A lysine near the end of a helix lies at the heart of this site on an archaeal acylphosphatase, with an adjoining loop and strand completing the surface. The binder is a nanobody. Its structures and binding outcomes are all predictions, with no experimental measurements behind them.

Target sequence: MKKSIRVYITGNIQGIYFRSFIKENSERYNVKGFVRNLEDGRVEVFLEGNSEDVNKMIEVCKIGPKNAQVRDVQTKQEKFQDFKNFKVLHI

Starting binder: QVQLQESGGGLVQPGSSLRLSCAASGFTFSDAQMHWVRQAPGKGPEWVSIISRDGGLTNYATSVKGRFSISRDNPSKTLYLQMNSLRPEDSAVYYCARGDPLSSITTTSGEGFDYRGQGTQVTVSS

Predicted starting complex, target first:
């Protein structure tokens, strides 16, 4: 079962290593989409793939790498977009 | 009935180590993201640490990074907290807690946790 989830993350998280951490894990779990910093200080992640693989990525977002402090994670279900890869987007 | 039982606390001197355990029952332990939370007298709960369902990812409050280590053993349904280089400010009742991996969570406030046991007291006195 495929699903598409938009994730908004708040915390001490806007370094390049946070986005690289997300991309590396998305490739590990074969999840497509993107990650980008937002101007308001949040990070936006779009996750698309098999339902369990997307759930693994949501857990990855909640925990973050050692040098990050994740304070809040909010999710929104989205329609399937048929992403072919996972990209780190620049503002 | 979901149950969490913490153990391993005690009275120790500064610089000592303790290992806390949390025995879980009444739910599928390996499907649960797990946390440690502590509460000192007269203070609100303070989040301490998080571990992923498979144990592969962990994170810590800045006050304990480098000194505490969270781990889990899914076959025995047990969560652990290894506490090294203990300080008087680590004195608190320690609780394990089940998190919801798919819901919003506020790790700095100690909120968003599903259940707590009775806790285990850690007292570090000089």

Numbering is sequential along each chain, not by an antibody scheme. Initially, the binder's CDR3 backbone hydrogen-bonds to that lysine, target Lys62, while CDR2 meets the helix and loop. Each trial alters the template, the best design so far. Residues are the binder's unless marked as the target's.

## Trial 1: Position 106

With Thr106 to Ser, the binder likely ranks alongside the template, which is retained. Threonine only grazes target Arg71 and Asp72, whereas serine hydrogen-bonds to that aspartate. Contacts elsewhere come and go, with no clear net benefit.

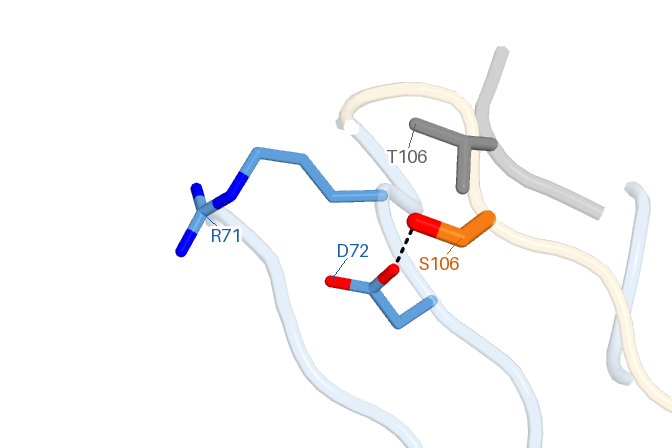
Thr106 to Ser, with the old side chain gray, the new one orange, and target Arg71 and Asp72 blue. These views use one predicted model apiece and draw its polar contacts as dashes; the text counts only contacts that most of the models share.

## Trial 2: Position 102

Given Leu102 to Asp, the variant is expected to fall short of the template in binding. Leucine rests against target Asn55 and Ile58, while aspartate merely brushes target Lys62. In this pose, packing seems to be traded for a charge without a good partner.

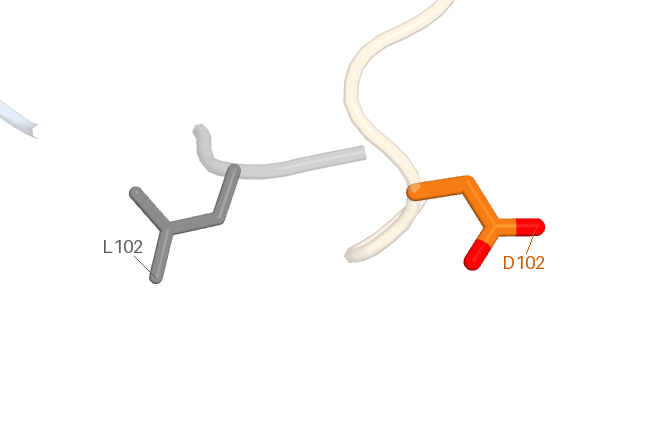
Leu102 to Asp, with the old binder laid onto the new pose and no target residue near enough to draw.

## Trial 3: Positions 33 and 107

Gln33 to Ile with Thr107 to Phe signals a possible affinity gain. Ile33 packs against target Glu59, which glutamine hardly reached. Phe107 keeps the backbone bond to target Arg71 and lies against target Lys62, Val70 and Arg71. Even charged side chains offer carbon surfaces for nonpolar packing, so either change could help. Both are carried forward.

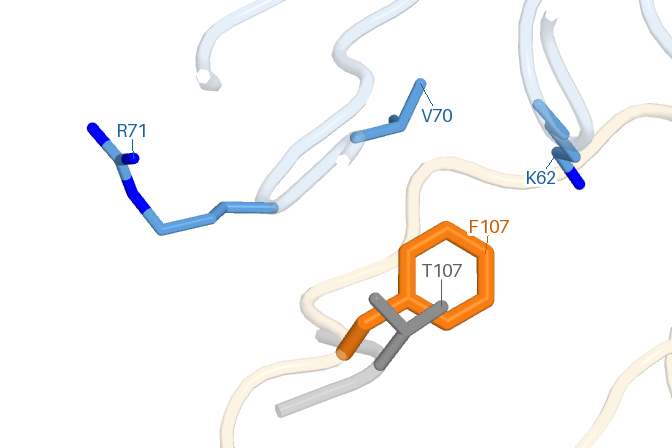
Thr107 to Phe beside target Lys62, Val70 and Arg71.

## Trial 4: Position 102

On this template, Leu102 to Asp reads as a predicted gain for binding and is kept. Leucine here already has a backbone bond to target Thr75. Aspartate preserves it and exchanges packing against target Asn55 for a salt bridge to target Lys3. The preceding changes may have positioned CDR3 so that the same charge now finds a partner.

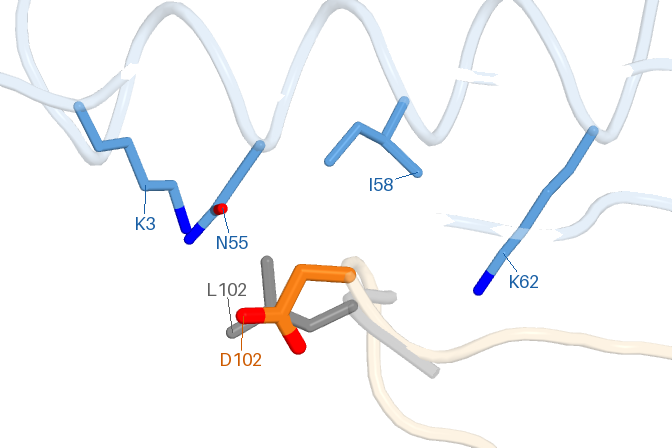
Leu102 to Asp among target Lys3, Asn55, Ile58 and Lys62.

## Trial 5: Position 59

Introducing Asn59 to Thr is predicted to lower binding sharply. The asparagine amide, both donor and acceptor, hydrogen-bonds to the backbone of target Ile63, Pro65 and Ala68. Threonine only leans on that isoleucine, probably being too short to bridge the loop.

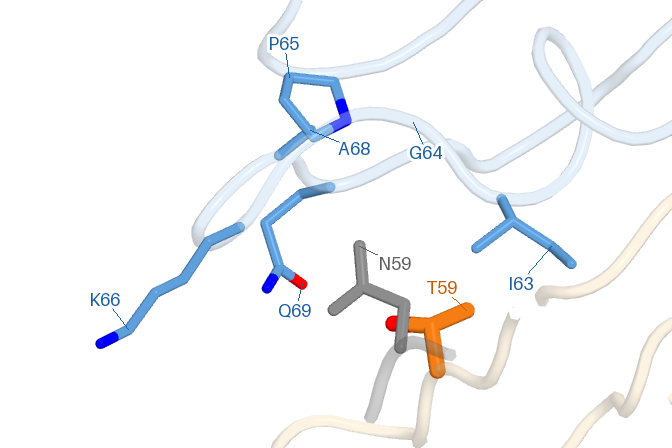
Asn59 to Thr beside the target stretch from Ile63 to Gln69.

## Trial 6: Positions 59, 106 and 111

With Asn59 to Val, Thr106 to Gln and Glu111 to Asn, the binder likely ranks far below the template. No reliable pose emerges. Valine cannot reproduce the asparagine's hydrogen bonds, a plausible cause, although replacing Thr106, now bonded to target Asp72, may also matter.

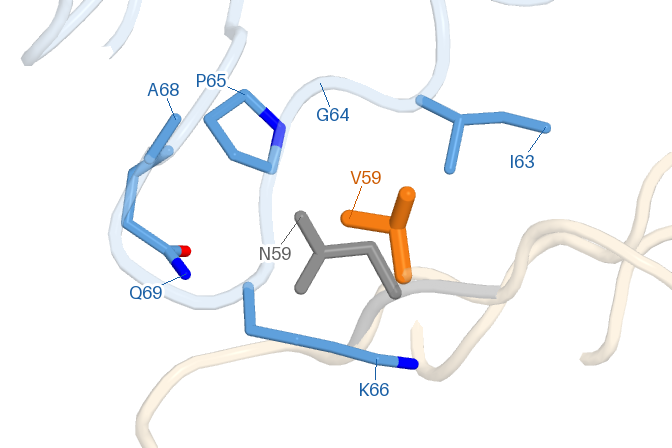
Asn59 to Val, laid onto the earlier pose near target Ile63, Pro65 and Ala68.

## Trial 7: Positions 52, 104 and 111

Given Ser52 to Leu, Ser104 to Trp and Glu111 to Thr, binding is expected to fall far short of the template's. The variant cannot be placed confidently. In the template, Ser104 hydrogen-bonds to target Gln74 and Thr75 while the other two make only glancing contact, so bulky tryptophan is the leading suspect.

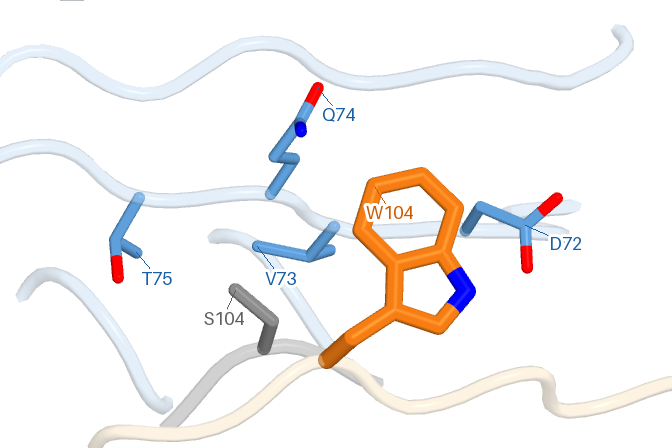
Ser104 to Trp along target Asp72 to Thr75.

## Trial 8: Positions 50, 59 and 103

Ile50 to Leu, Asn59 to Asp and Ser103 to Thr together point to a large predicted affinity loss. The pose is uncertain, so contacts cannot explain it. Aspartate lacks the amide's hydrogen-bond donor, and leucine might disturb the fit against target Ile63.

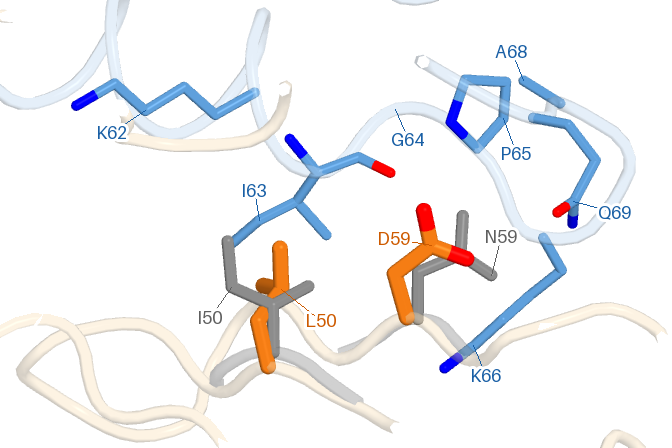
Asn59 to Asp and Ile50 to Leu, laid onto the earlier pose near target Lys62, Ile63 and Pro65.

## Trial 9: Positions 52, 53 and 105

Ser52 to Asp, Arg53 to Ser and Ile105 to Leu amount to a large loss in modelled binding. Arginine's salt bridges to target Glu52 and Glu59 vanish, and Asp52 brings a like charge near the latter. Leu105 keeps its backbone bond to target Val73 but no longer packs there. Both charge and shape may contribute.

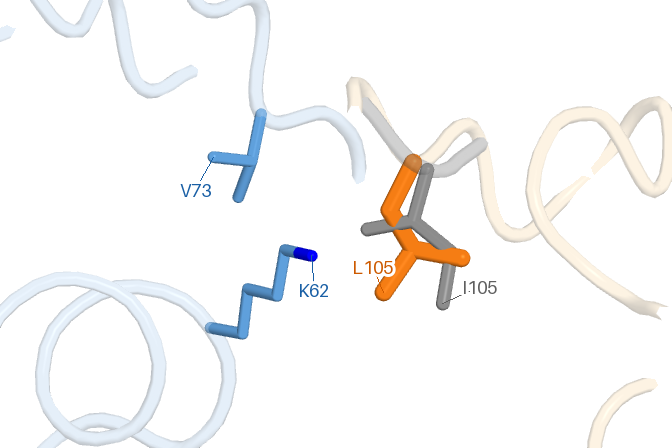
Ile105 to Leu beside target Lys62 and Val73.

## Trial 10: Positions 58 and 103

Introducing Thr58 to Trp and Ser103 to Leu is predicted to lower binding. Tryptophan forfeits threonine's hydrogen bonds to target Lys66 and only skims target Ile63. Leu103 retains the backbone bond to target Lys62, so neither larger side chain appears to add useful contact.

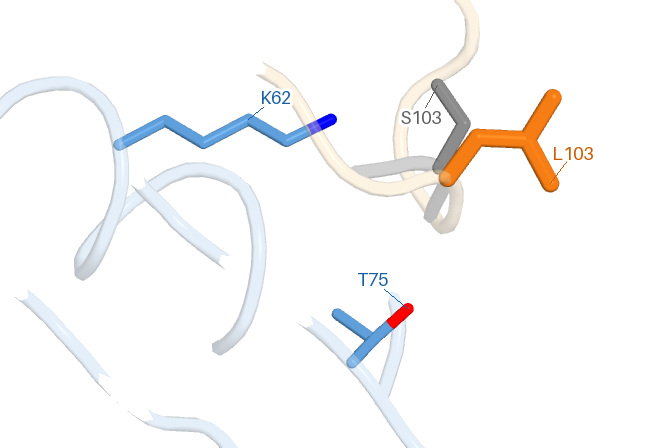
Ser103 to Leu near target Lys62 and Thr75.

## Trial 11: Positions 33, 102 and 103

With Ile33 to Val, Asp102 to Phe and Ser103 to Pro, the binder likely ranks far beneath the template. Its placement is unresolved. Phenylalanine cannot form the salt bridge to target Lys3, and proline may constrain CDR3 unfavorably.

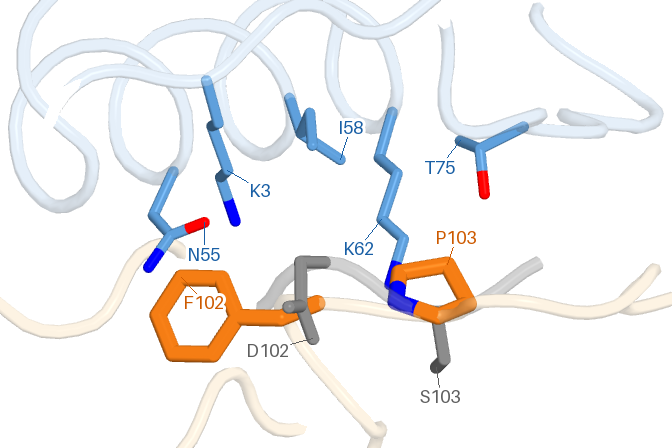
Asp102 to Phe and Ser103 to Pro near target Lys3, Lys62 and Thr75.

## Trial 12: Positions 32, 106 and 107

Given Ala32 to Tyr, Thr106 to Ser and Phe107 to Ile, the variant is expected to surpass the template in binding, and replaces it. Position 32 has no stable target contact before or after. Ser106 maintains the bond to target Asp72, and Ile107 still engages target Arg71 but leaves target Val70. Ile50 gains packing against target Lys62, while Thr58 loses a bond to target Lys66. These contacts do not readily explain the gain.

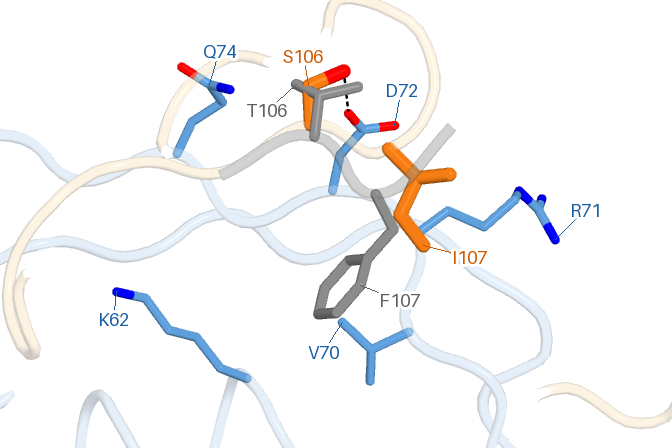
Phe107 to Ile and Thr106 to Ser near target Val70, Arg71 and Asp72.

## Trial 13: Positions 103, 105 and 107

Ser103 to Pro, Ile105 to Leu and Ile107 to Leu signal a steep drop in predicted affinity. The backbone pairing with target Val73 passes from position 105 to 107, and Asp100 and Pro101 lose their bonds to target Lys62. CDR3 appears to slip along the strand, perhaps because leucine favors an extended backbone less than isoleucine does.

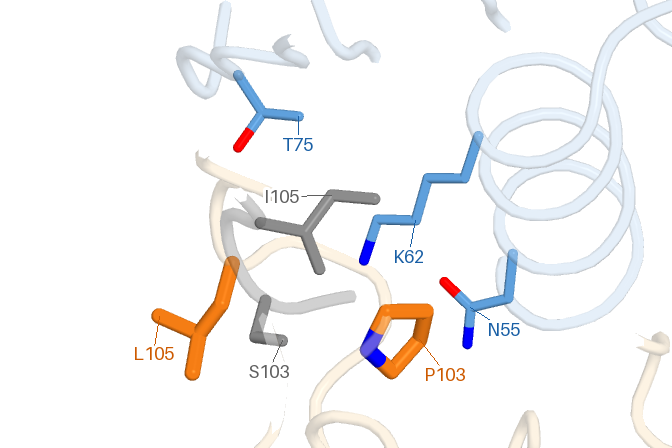
Ile105 to Leu and Ser103 to Pro near target Asn55, Lys62 and Thr75, with the old binder laid onto the new pose.

## Trial 14: Positions 53 and 104

Arg53 to Tyr with Ser104 to Gly reads as a large loss for predicted binding. No dependable pose results. The changes remove the charge that pairs with target Glu52 and Glu59 and the hydroxyl that bonds to target Thr75; either could be responsible.

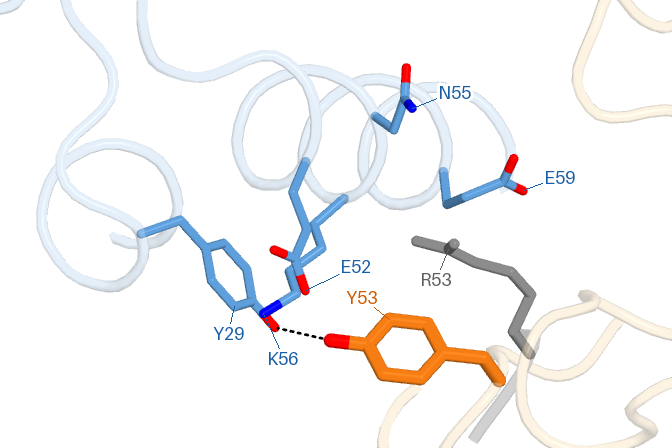
Arg53 to Tyr near target Glu52, Lys56 and Glu59.

## Trial 15: Position 104

Introducing Ser104 to Tyr is expected to weaken binding greatly. Tyrosine still lies against target Gln74, but serine's bonds to the side chain and backbone of target Thr75 disappear, as does Glu111's bond to target Gln74. The strand apparently suits a hydroxyl held close to the binder's backbone.

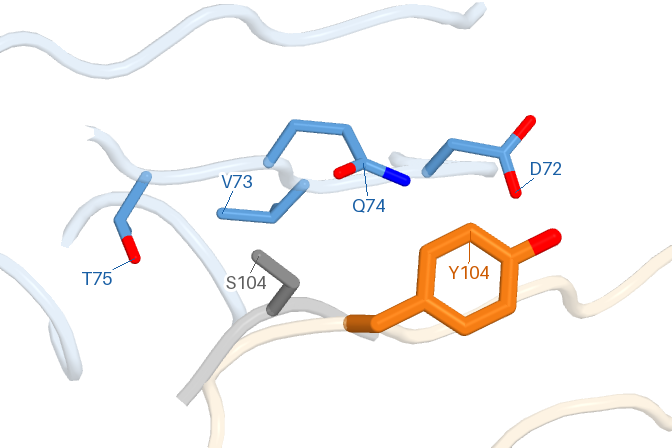
Ser104 to Tyr along target Asp72 to Thr75.

## Trial 16: Positions 53, 102 and 107

With Arg53 to Tyr, Asp102 to Ile and Ile107 to Thr, the binder likely ranks far behind the template. Tyr53 packs against target Lys56 and Glu59, Ile102 meets target Asn55 and Ile58, and Thr107 stays on target Arg71. This packing seemingly cannot replace the salt bridges of positions 53 and 102, plus a lost bond from Ser104 to target Thr75.

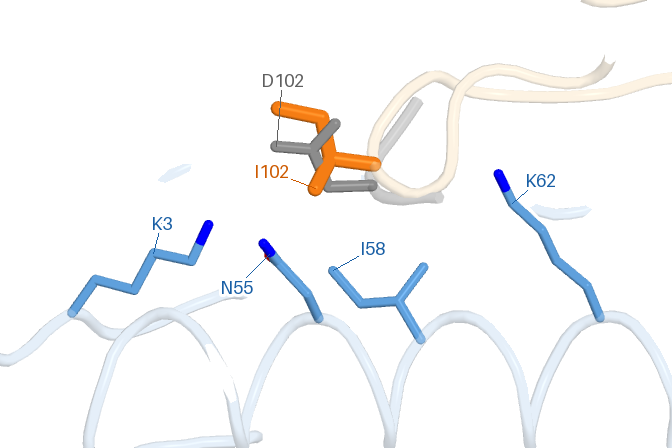
Asp102 to Ile among target Lys3, Asn55, Ile58 and Lys62.

## Trial 17: Positions 33, 57 and 104

Given Ile33 to Pro, Leu57 to Ile and Ser104 to Val, expected binding falls far below the template's. Without a trustworthy pose, the cause stays open. Valine lacks serine's hydroxyl, and the other changes may disturb packing against target Glu59, Val60 and Ile63.

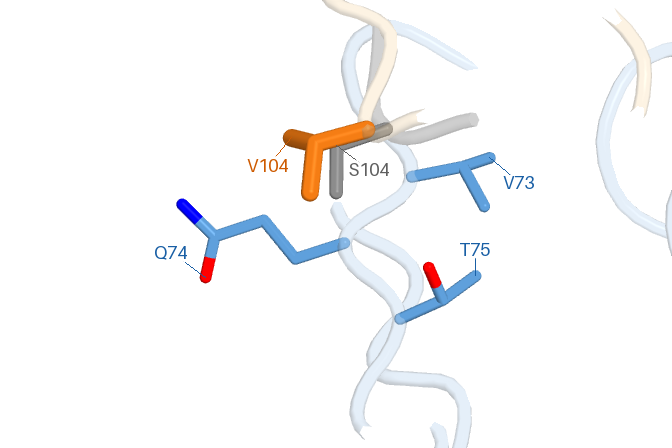
Ser104 to Val beside target Val73, Gln74 and Thr75.

## Trial 18: Positions 53, 102 and 111

Arg53 to Glu, Asp102 to Tyr and Glu111 to Arg indicate a large computed affinity loss. Glu53 faces the like charge of target Glu59, and Tyr102 abandons target Lys3 and Thr75 for target Asn55. Arg111 forms a salt bridge with target Asp72, apparently too little to compensate.

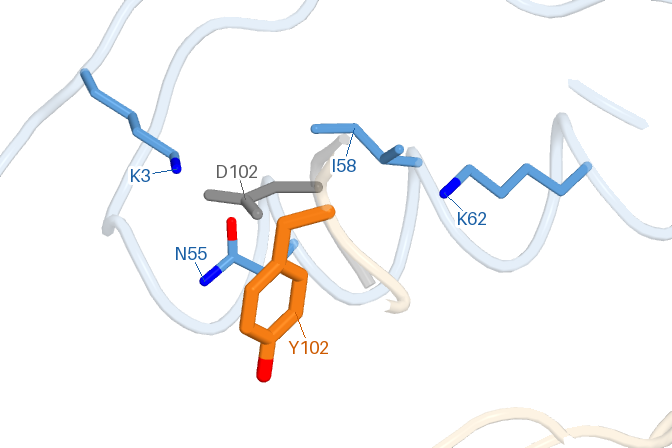
Asp102 to Tyr among target Lys3, Asn55, Ile58 and Lys62.

## What the target favors

The best design comes from trial 12 and is predicted to bind far better than the start. It carries Ala32 to Tyr, Gln33 to Ile, Leu102 to Asp, Thr106 to Ser and Thr107 to Ile.

Final binder: QVQLQESGGGLVQPGSSLRLSCAASGFTFSDYIMHWVRQAPGKGPEWVSIISRDGGLTNYATSVKGRFSISRDNPSKTLYLQMNSLRPEDSAVYYCARGDPDSSISITSGEGFDYRGQGTQVTVSS

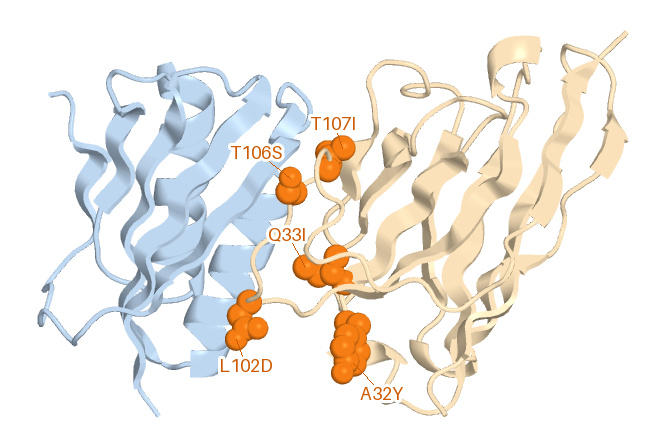
The final complex, with the target pale blue, the binder pale orange and side chains differing from the start as orange spheres.

The predictions favor an amide at position 59 for the target's loop backbone and a small hydroxyl at 104 for target Thr75. They also favor aspartate at 102, provided it can reach target Lys3. Single changes support each of these preferences.

Combined changes suggest, less directly, a positive Arg53 facing target Glu52 and Glu59, with nonpolar Ile33, Ile50 and Leu57 against the helix. In CDR3, the favored arrangement pairs Ile105 and Ile107 with the backbone of target Val73 and Arg71, places serine or threonine at 106 beside target Asp72, and holds target Lys62 through the backbone of residues 100, 101 and 103. The predictions disfavor acidic residues near target Glu59, bulk at 104, and changes that shift the strand pairing or trade established salt bridges for packing alone.